# Substitutions in a nanobody against a bacterial phosphopantetheine-binding protein

The target, a bacterial phosphopantetheine-binding protein or domain: MAVTANDVLELMKEAGIKASVVASLKNDVPLLSQGMDSLDIPIVAAAVEAKYGVKLSSAQSSQLKTINDLAAFLSK

The starting nanobody binder, numbered sequentially rather than by an antibody scheme: QVQLQESGGGLVQPGGSLRLSCAASGTSFRYSNYGWYRQAPGKERELVASIDRLGITWYAESVEGRFTISRDNVKNTLYLQMNSLKPEDTAMYYCRDGRTKSWGQGTQVTVSS

Predicted complex (target, then binder):
């Protein structure tokens, strides 16, 4: 039941993040430091909850800054 | 050019309700994600609700259970239903198109205690 970085990237595209933006994202760089909009973060968080049934608290959101962090968290 | 026009703000008593609208033009509305932000005097602009193109919503903790974001893809209009309003909700409210990064001009909501 492993969630990969690619699974997260695909989820972001399904949630409506522009495909060219998703393609340029680096998996180990904080999302906000690589051109993601402030609106995109809650949209991704809501999509994660919808697909995986996991609600990200504000504390978890502050600690889960990269695609790799999120994939690792969801793999537990 | 994308234009976003907010309306529906006003003065309301605590416990009251308002419904904000954001009319979008010059955009492919149904393919974009939207958010309502607010900026209170002396504070930073903050996201209070978002809705993706599939209708999945997110709410800030301070408004969850009281505010409802919705969209009408036929009328290209975003809505924010605000119930049980508190003085702390007093702010200028803005809509934002997440695809184009566009802002509206804002509509003032004032909740008088």
């Amino acid at each position: 039941m492993a969630v990969t970085a690619n699974d997260v990237l695909e989820l972001m595209k399904e949630a409506g993040i522009k495909a060219s933006v998703v393609a340029s994202l680096k998996n180990d760089v904080p999302l906000l430091s690589q051109g993601m909009d402030s609106l995109d973060i809650p949209i991704v968080a809501a999509a994660v909850e919808a697909k995986y049934g996991v609600k990200l608290s504000s504390a978890q959101s502050s600690q889960l800054k990269t695609i790799n962090d999120l994939a690792a968290f969801l793999s537990k | 050019q994308v234009q976003l026009q907010e309306s529906g703000g006003g003065l309301v008593q605590p416990g009251g309700s308002l419904r904000l609208s954001c009319a979008a033009s010059g955009t492919s509305f149904r393919y974009s994600n939207y958010g309502w932000y607010r900026q209170a005097p002396g504070k930073e602009r903050e996201l209070v609700a978002s809705i993706d193109r599939l209708g999945i919503t997110w709410y800030a903790e301070s408004v969850e259970g009281r505010f409802t974001i919705s969209r009408d893809n036929v009328k290209n209009t975003l809505y924010l239903q605000m119930n049980s309003l508190k003085p702390e909700d007093t702010a200028m409210y803005y809509c934002r198109d997440g695809r184009t990064k566009s802002w509206g001009q804002g509509t003032q909501v004032t909740v008088s205690s």

All structures and binding effects here are computed predictions, not measurements.

1. In the binder's CDR2, Arg53 rests against target Gly16, and Trp58 against target Pro42. What follows from p.Arg53Ser with p.Trp58Phe? Predicted binding is reduced, and the starting design remains the running best. The candidate has no reliable pose from which to read contacts. Both side chains shrink and may cover less of the target, but their effects cannot be separated.

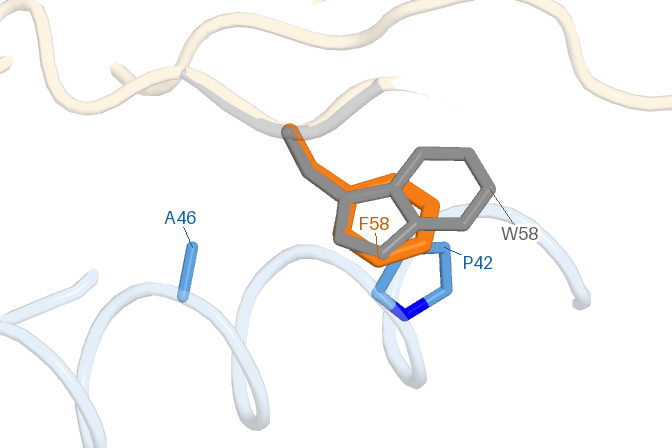
The p.Trp58Phe substitution overlaid on the earlier pose, with the old side chain gray, the new one orange, and target Pro42 and Ala46 blue. Each close-up shows one of several predicted models, with close polar atoms joined by dashes; only those that persist from model to model count as bonds in the text.

2. Binder Asp52, also in CDR2, grazes target Ala15 and Ile43. How does p.Asp52Arg fare? It is predicted to be harmful. The binder's placement becomes uncertain, perhaps because a long, positive side chain is hard to fit beside these nonpolar residues.

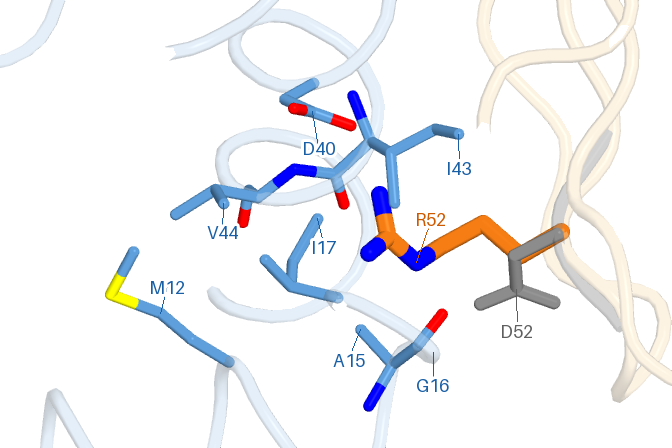
Overlay of p.Asp52Arg on the earlier pose, near target Ala15, Asp40 and Ile43.

3. What does p.Gly35Tyr do in CDR1, where the binder's glycine only brushes target Leu39? The modelled interface deteriorates. No dependable arrangement emerges. Glycine has no side chain, so an aromatic ring here may take up space that the target's leucine needs.

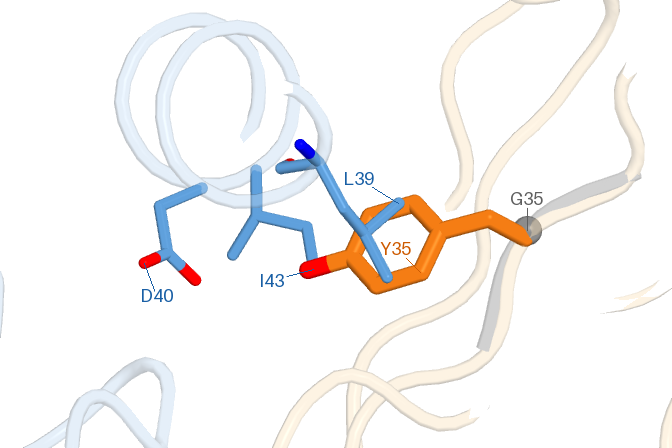
Overlay of p.Gly35Tyr on the earlier pose, near target Leu39, Asp40 and Ile43.

4. Binder Trp58 lies against target Pro42, while Gly98 in CDR3 just reaches target Leu39. What happens with p.Trp58Gly and p.Gly98Tyr? Predicted binding is weaker. The new contacts cannot be assigned; removing the ring from the target's proline, adding bulk to CDR3, or both could be responsible.

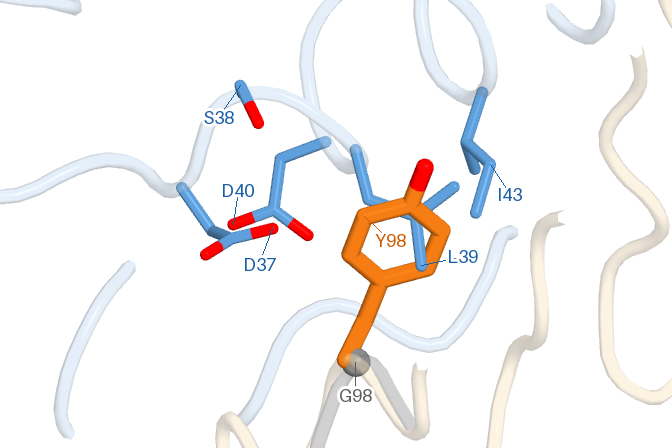
Overlay of p.Gly98Tyr on the earlier pose, near target Asp37, Leu39 and Asp40.

5. Binder Arg96 in CDR3 forms a salt bridge with target Asp37. What if p.Arg96His accompanies p.Trp58Ile, at the contact with target Pro42? The pair is disfavored by the calculation. No pose is trustworthy, but histidine, shorter and mostly neutral, would probably lose the salt bridge, and isoleucine lacks a flat face for proline to lie on. Either could matter.

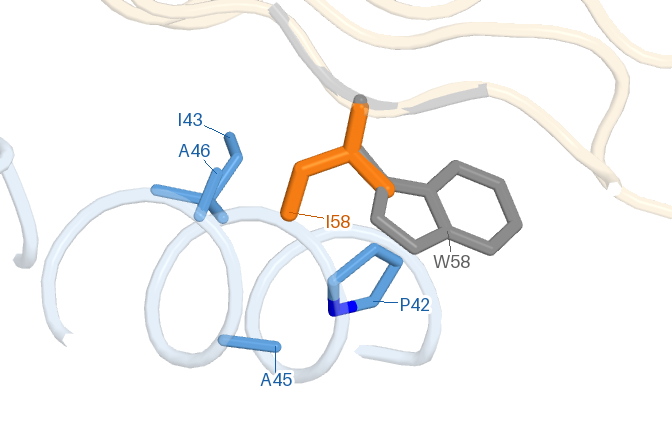
Overlay of p.Trp58Ile on the earlier pose, near target Pro42, Ile43 and Ala46.

6. Binder Ile51 in CDR2 has no consistent target contact, and binder Gly98 skims target Leu39. What comes of p.Ile51Leu with p.Gly98Tyr? Predicted binding is reduced, and the complex is poorly defined. The recurrence of Tyr98 suggests crowding there, although Leu51 could also disturb the binder's own packing.

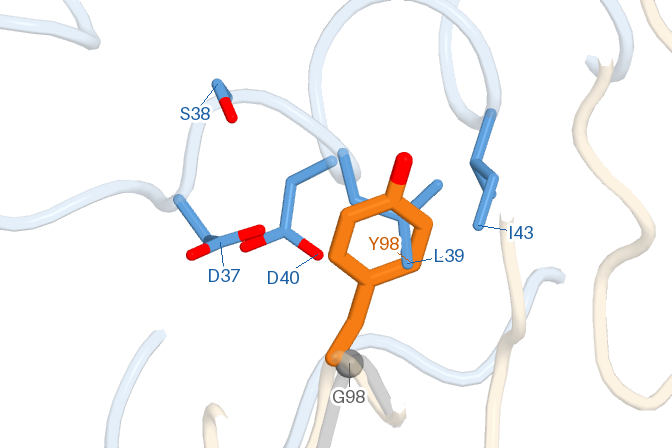
Overlay of p.Gly98Tyr on the earlier pose, with target Asp37, Ser38, Leu39 and Asp40.

7. How do p.Gly35Phe and p.Arg53Ala act together, given the glycine's faint contact with target Leu39 and the arginine's packing against target Gly16? They are predicted to be harmful. The binder finds no convincing position. A ring at binder position 35 may again be too large, but the shortened residue 53 could contribute.

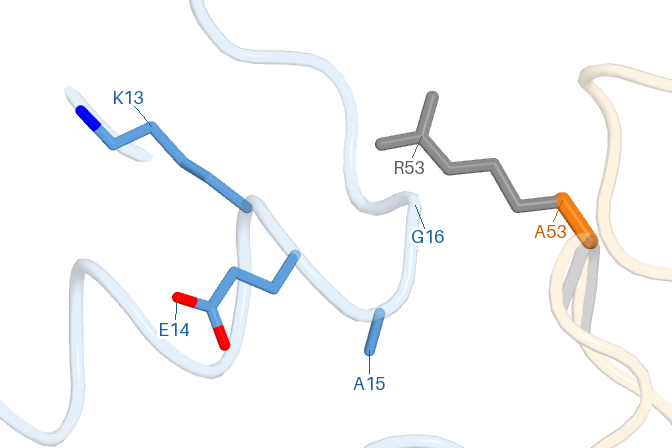
Overlay of p.Arg53Ala on the earlier pose, near target Glu14, Ala15 and Gly16.

8. Binder Asn33 in CDR1 hydrogen-bonds to the backbone of target Ala15 and leans on target Ile43. What results from p.Asn33Ala with p.Gly98Lys, beside target Leu39? The modelled interface deteriorates, leaving no clear pose. Alanine's side chain cannot hydrogen-bond, and lysine may be too long for its site; this candidate cannot distinguish the two explanations.

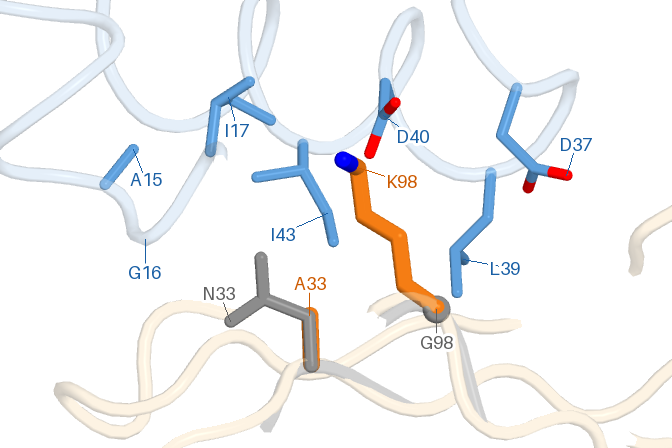
Overlay of p.Asn33Ala and p.Gly98Lys on the earlier pose, near target Ala15, Leu39, Asp40 and Ile43.

9. Binder Ser50 in CDR2 lightly contacts target Leu39, Pro42 and Ile43, and binder Gly98 grazes the same leucine. What is the effect of p.Ser50Arg with p.Gly98Phe? Predicted binding is weaker. The geometry is unresolved, but either large side chain might obstruct this hydrophobic patch, and arginine would also bring a charge to it.

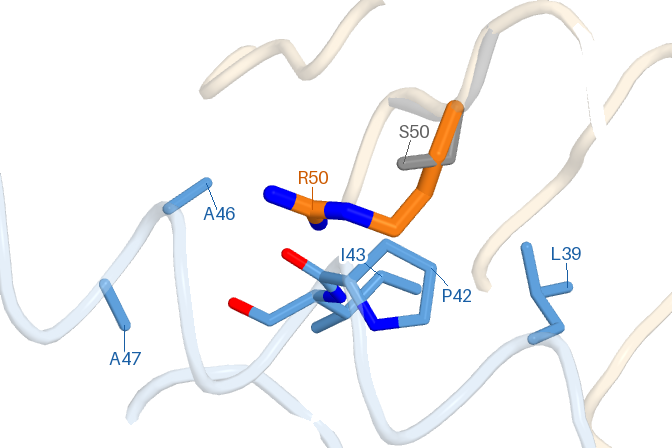
Overlay of p.Ser50Arg on the earlier pose, near target Leu39, Pro42 and Ile43.

10. Binder Tyr34 in CDR1 makes only marginal contact with target Leu39. What does p.Tyr34Arg do alone? It is disfavored by the calculation, and no reliable complex emerges. So slight a contact does not explain the result; an indirect effect on the loop is possible.

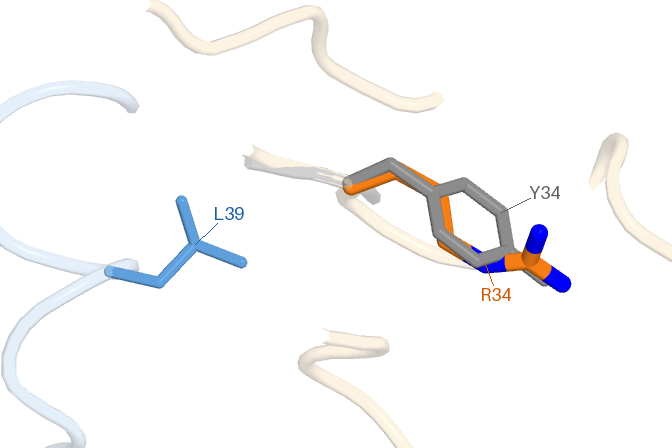
Overlay of p.Tyr34Arg on the earlier pose, with target Leu39.

11. What about p.Tyr34Leu with p.Arg53Leu, replacing binder residues that brush target Leu39 and rest on target Gly16, respectively? Predicted binding is reduced. With the placement uncertain and two substitutions made together, the cause remains open, though leucine's side chain offers nothing polar to the target backbone around Gly16.

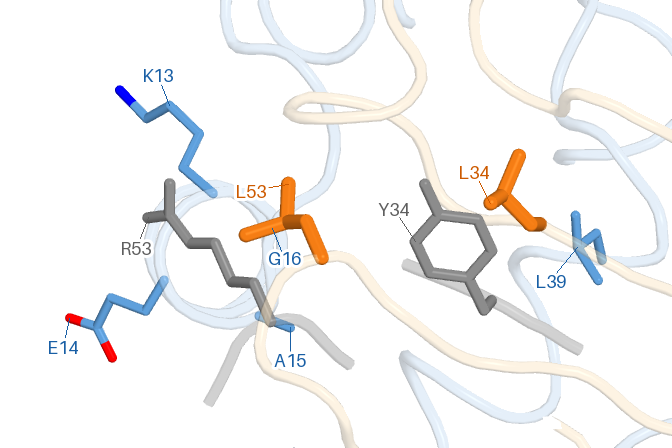
Close-up of p.Arg53Leu and p.Tyr34Leu with target Ala15, Gly16 and Leu39.

12. Binder Tyr34 and Ser50 both skim target Leu39, and the serine also reaches target Pro42 and Ile43. How does p.Tyr34Arg fare alongside p.Ser50Thr? Predicted binding is essentially unchanged, so the starting design is still the running best. Arg34 stays marginal, while Thr50 settles against target Ile43. Binder Asn33 trades its hydrogen bond to the target's Ala15 backbone for one to Asp40, and binder Arg96 gains packing against target Leu39. Since p.Tyr34Arg alone is disfavored, threonine appears to compensate, perhaps through its extra methyl group.

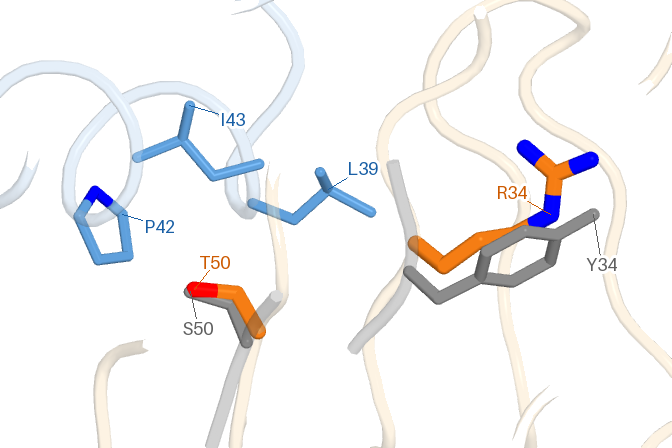
Close-up of p.Ser50Thr and p.Tyr34Arg with target Leu39, Pro42 and Ile43.

13. Binder Leu54 in CDR2 just reaches target Glu14, as binder Gly98 does target Leu39. What follows from p.Leu54Ser with p.Gly98Ser? The modelled interface improves, and both substitutions enter the running best. Ser54 still only grazes Glu14, but Ser98 fits against target Asp37 and Leu39 and hydrogen-bonds to target Asp40. Binder Asn33 also gains a bond to Asp40, while binder Tyr37 and Ser50 close onto target Leu39 and Ile43, respectively. A small hydroxyl side chain plausibly reaches the acidic residue without crowding, although neither substitution is tested alone.

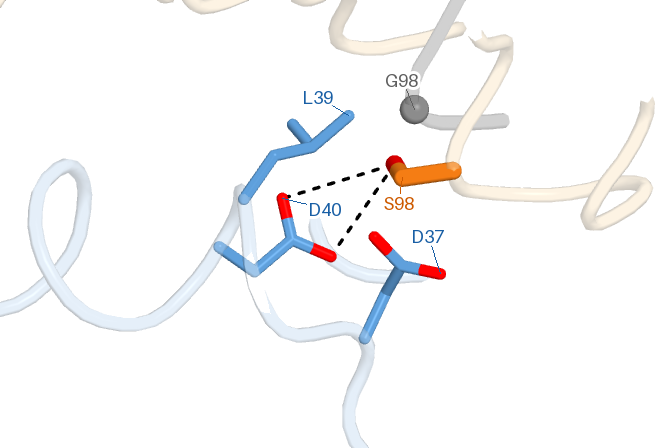
Close-up of p.Gly98Ser with target Asp37, Leu39 and Asp40.

14. Binder Tyr31 in CDR1 has a glancing contact with target Gly16. What happens with p.Tyr31Asp? It is predicted to be harmless, but brings no gain and is not kept. Asp31 makes the same faint contact. Tolerance of such different side chains suggests a position at the rim of the interface.

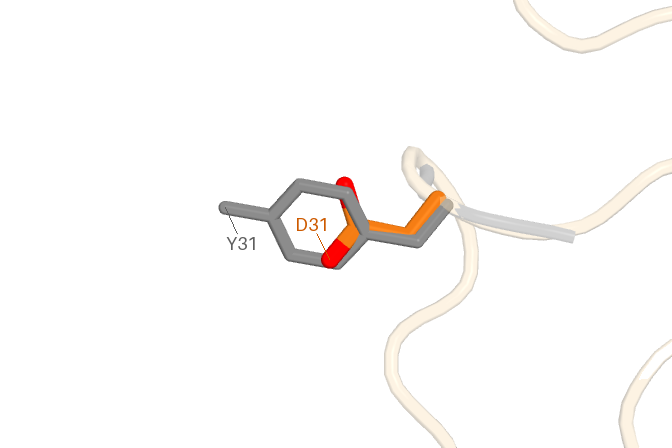
Close-up of p.Tyr31Asp, with no target residue near enough to be drawn.

15. In the running best, binder Asp52 now sits against target Ile43. How does p.Asp52Ser fare? Predicted binding is stronger, and the substitution is carried forward. Ser52 keeps that contact, and binder Ser50 gains a hydrogen bond to the backbone of target Leu39. Together with the arginine result, this suggests that a small, neutral residue suits the site, avoiding the cost of stripping water from a charge beside isoleucine.

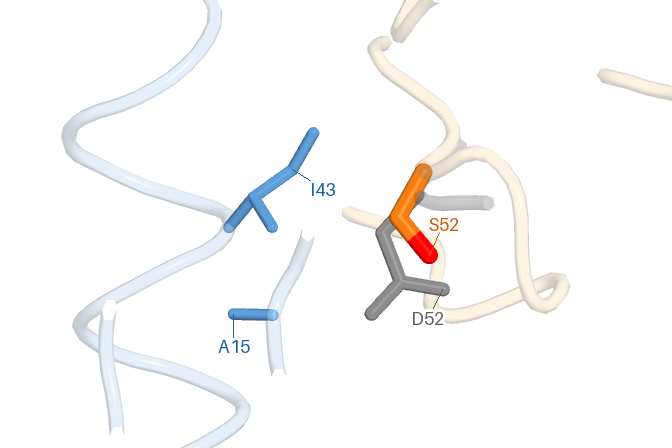
Close-up of p.Asp52Ser with target Ala15 and Ile43.

16. Binder Ser50 now combines that backbone bond with packing against target Leu39 and Ile43, while binder Tyr34 still brushes the leucine. What comes of p.Tyr34His with p.Ser50Pro? Predicted binding is about the same, and neither is kept. His34 remains peripheral. Pro50 loses the hydrogen bond but nestles against target Leu39, Pro42 and Ile43, so added nonpolar contact may balance the loss.

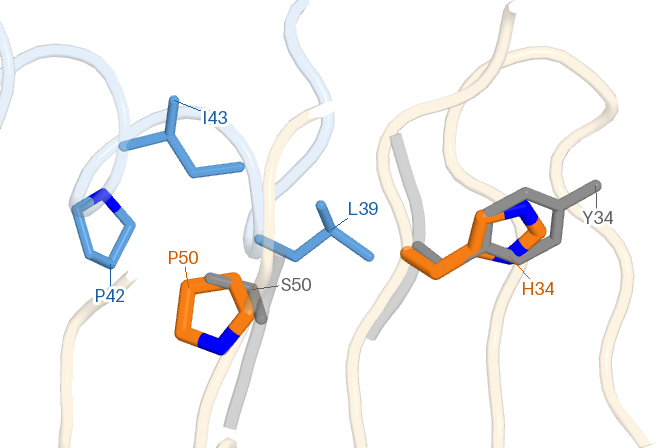
Close-up of p.Ser50Pro and p.Tyr34His with target Leu39, Pro42 and Ile43.

17. Binder Ser98 contacts target Asp37 and Leu39 and hydrogen-bonds to target Asp40. What does p.Ser98Lys do beside these two acidic residues? Predicted binding is far weaker, so serine stays. The candidate has no credible pose. Although the charges are complementary, lysine probably cannot fit where serine makes its short bond, which agrees with every earlier candidate bearing a large residue here.

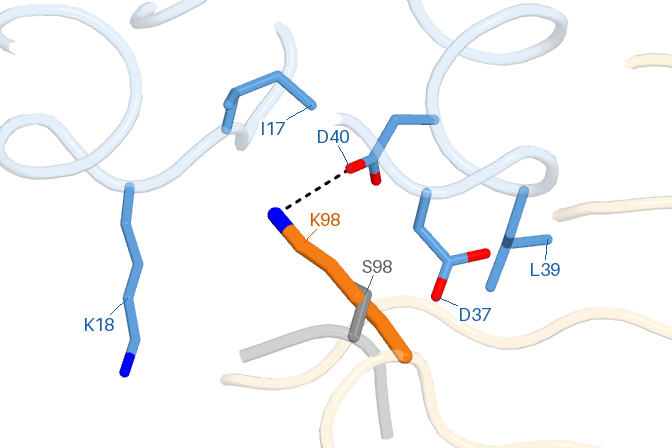
Close-up of p.Ser98Lys with target Lys18, Asp37, Leu39 and Asp40.

18. Binder Ile56 in CDR2 now has only light contact with target Ile43, Ala46 and Ala47. What is the effect of p.Ile56Val? It is predicted to be helpful and joins the running best. Val56 lies against target Ala15 and Ile43. Binder Ser52, Arg53 and Ser54 gain hydrogen bonds to the target backbone at Ala15, Gly16 and Glu14, respectively, while binder Asn33 loses its packing against Gly16. Removing one carbon may let CDR2 seat more closely.

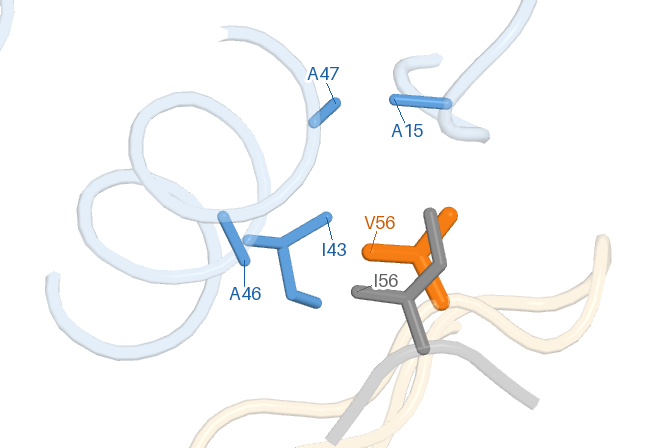
Close-up of p.Ile56Val with target Ala15, Ile43, Ala46 and Ala47.

The best design overall carries p.Asp52Ser, p.Leu54Ser, p.Ile56Val and p.Gly98Ser. Its predicted binding is much improved over the start, with moderate confidence in the modelled interface.

Its sequence: QVQLQESGGGLVQPGGSLRLSCAASGTSFRYSNYGWYRQAPGKERELVASISRSGVTWYAESVEGRFTISRDNVKNTLYLQMNSLKPEDTAMYYCRDSRTKSWGQGTQVTVSS

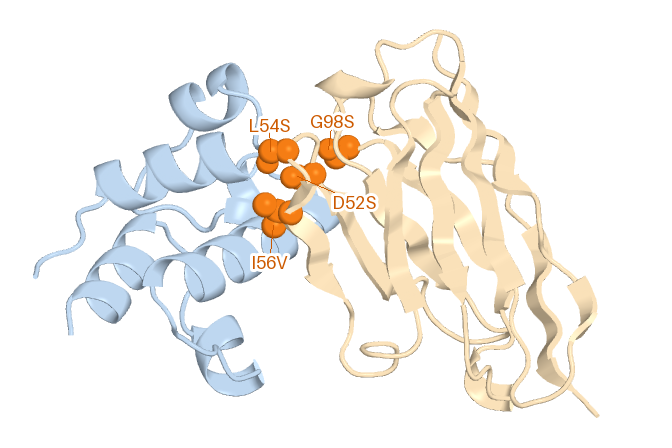
The whole final complex, with the target pale blue, the binder pale orange and side chains that differ from the start as orange spheres.

The predictions favor a binder that covers the target's hydrophobic Leu39, Pro42 and Ile43 and satisfies the polar groups around them. Binder Leu47, Val56 and Trp58 supply nonpolar packing, and framework Tyr37 adds hydrogen bonds to target Ser38 and the Leu39 backbone. The binder's positive Arg96 and Lys101 pair with target Asp37, while its compact, polar Asn33 and Ser98 bond to target Asp40. In CDR2, Ser52, Arg53 and Ser54 bond to the target backbone from Glu14 to Gly16. Several of these roles rest on modelled contacts alone, since binder Tyr37, Leu47 and Lys101 are never varied.

The calculations favor small, neutral side chains at binder positions 52 and 98, and valine over isoleucine at 56. Position 50 accepts serine or, in the pairs tried, threonine or proline, and position 31 tolerates aspartate. The clearest things to avoid are lysine at 98, arginine at 52, tyrosine at 35 and arginine alone at 34. Candidates that replace binder Asn33, Arg53, Trp58 or Arg96, or put other bulky residues at 35, 50 or 98, are also disfavored, though each carries a second substitution that may be responsible.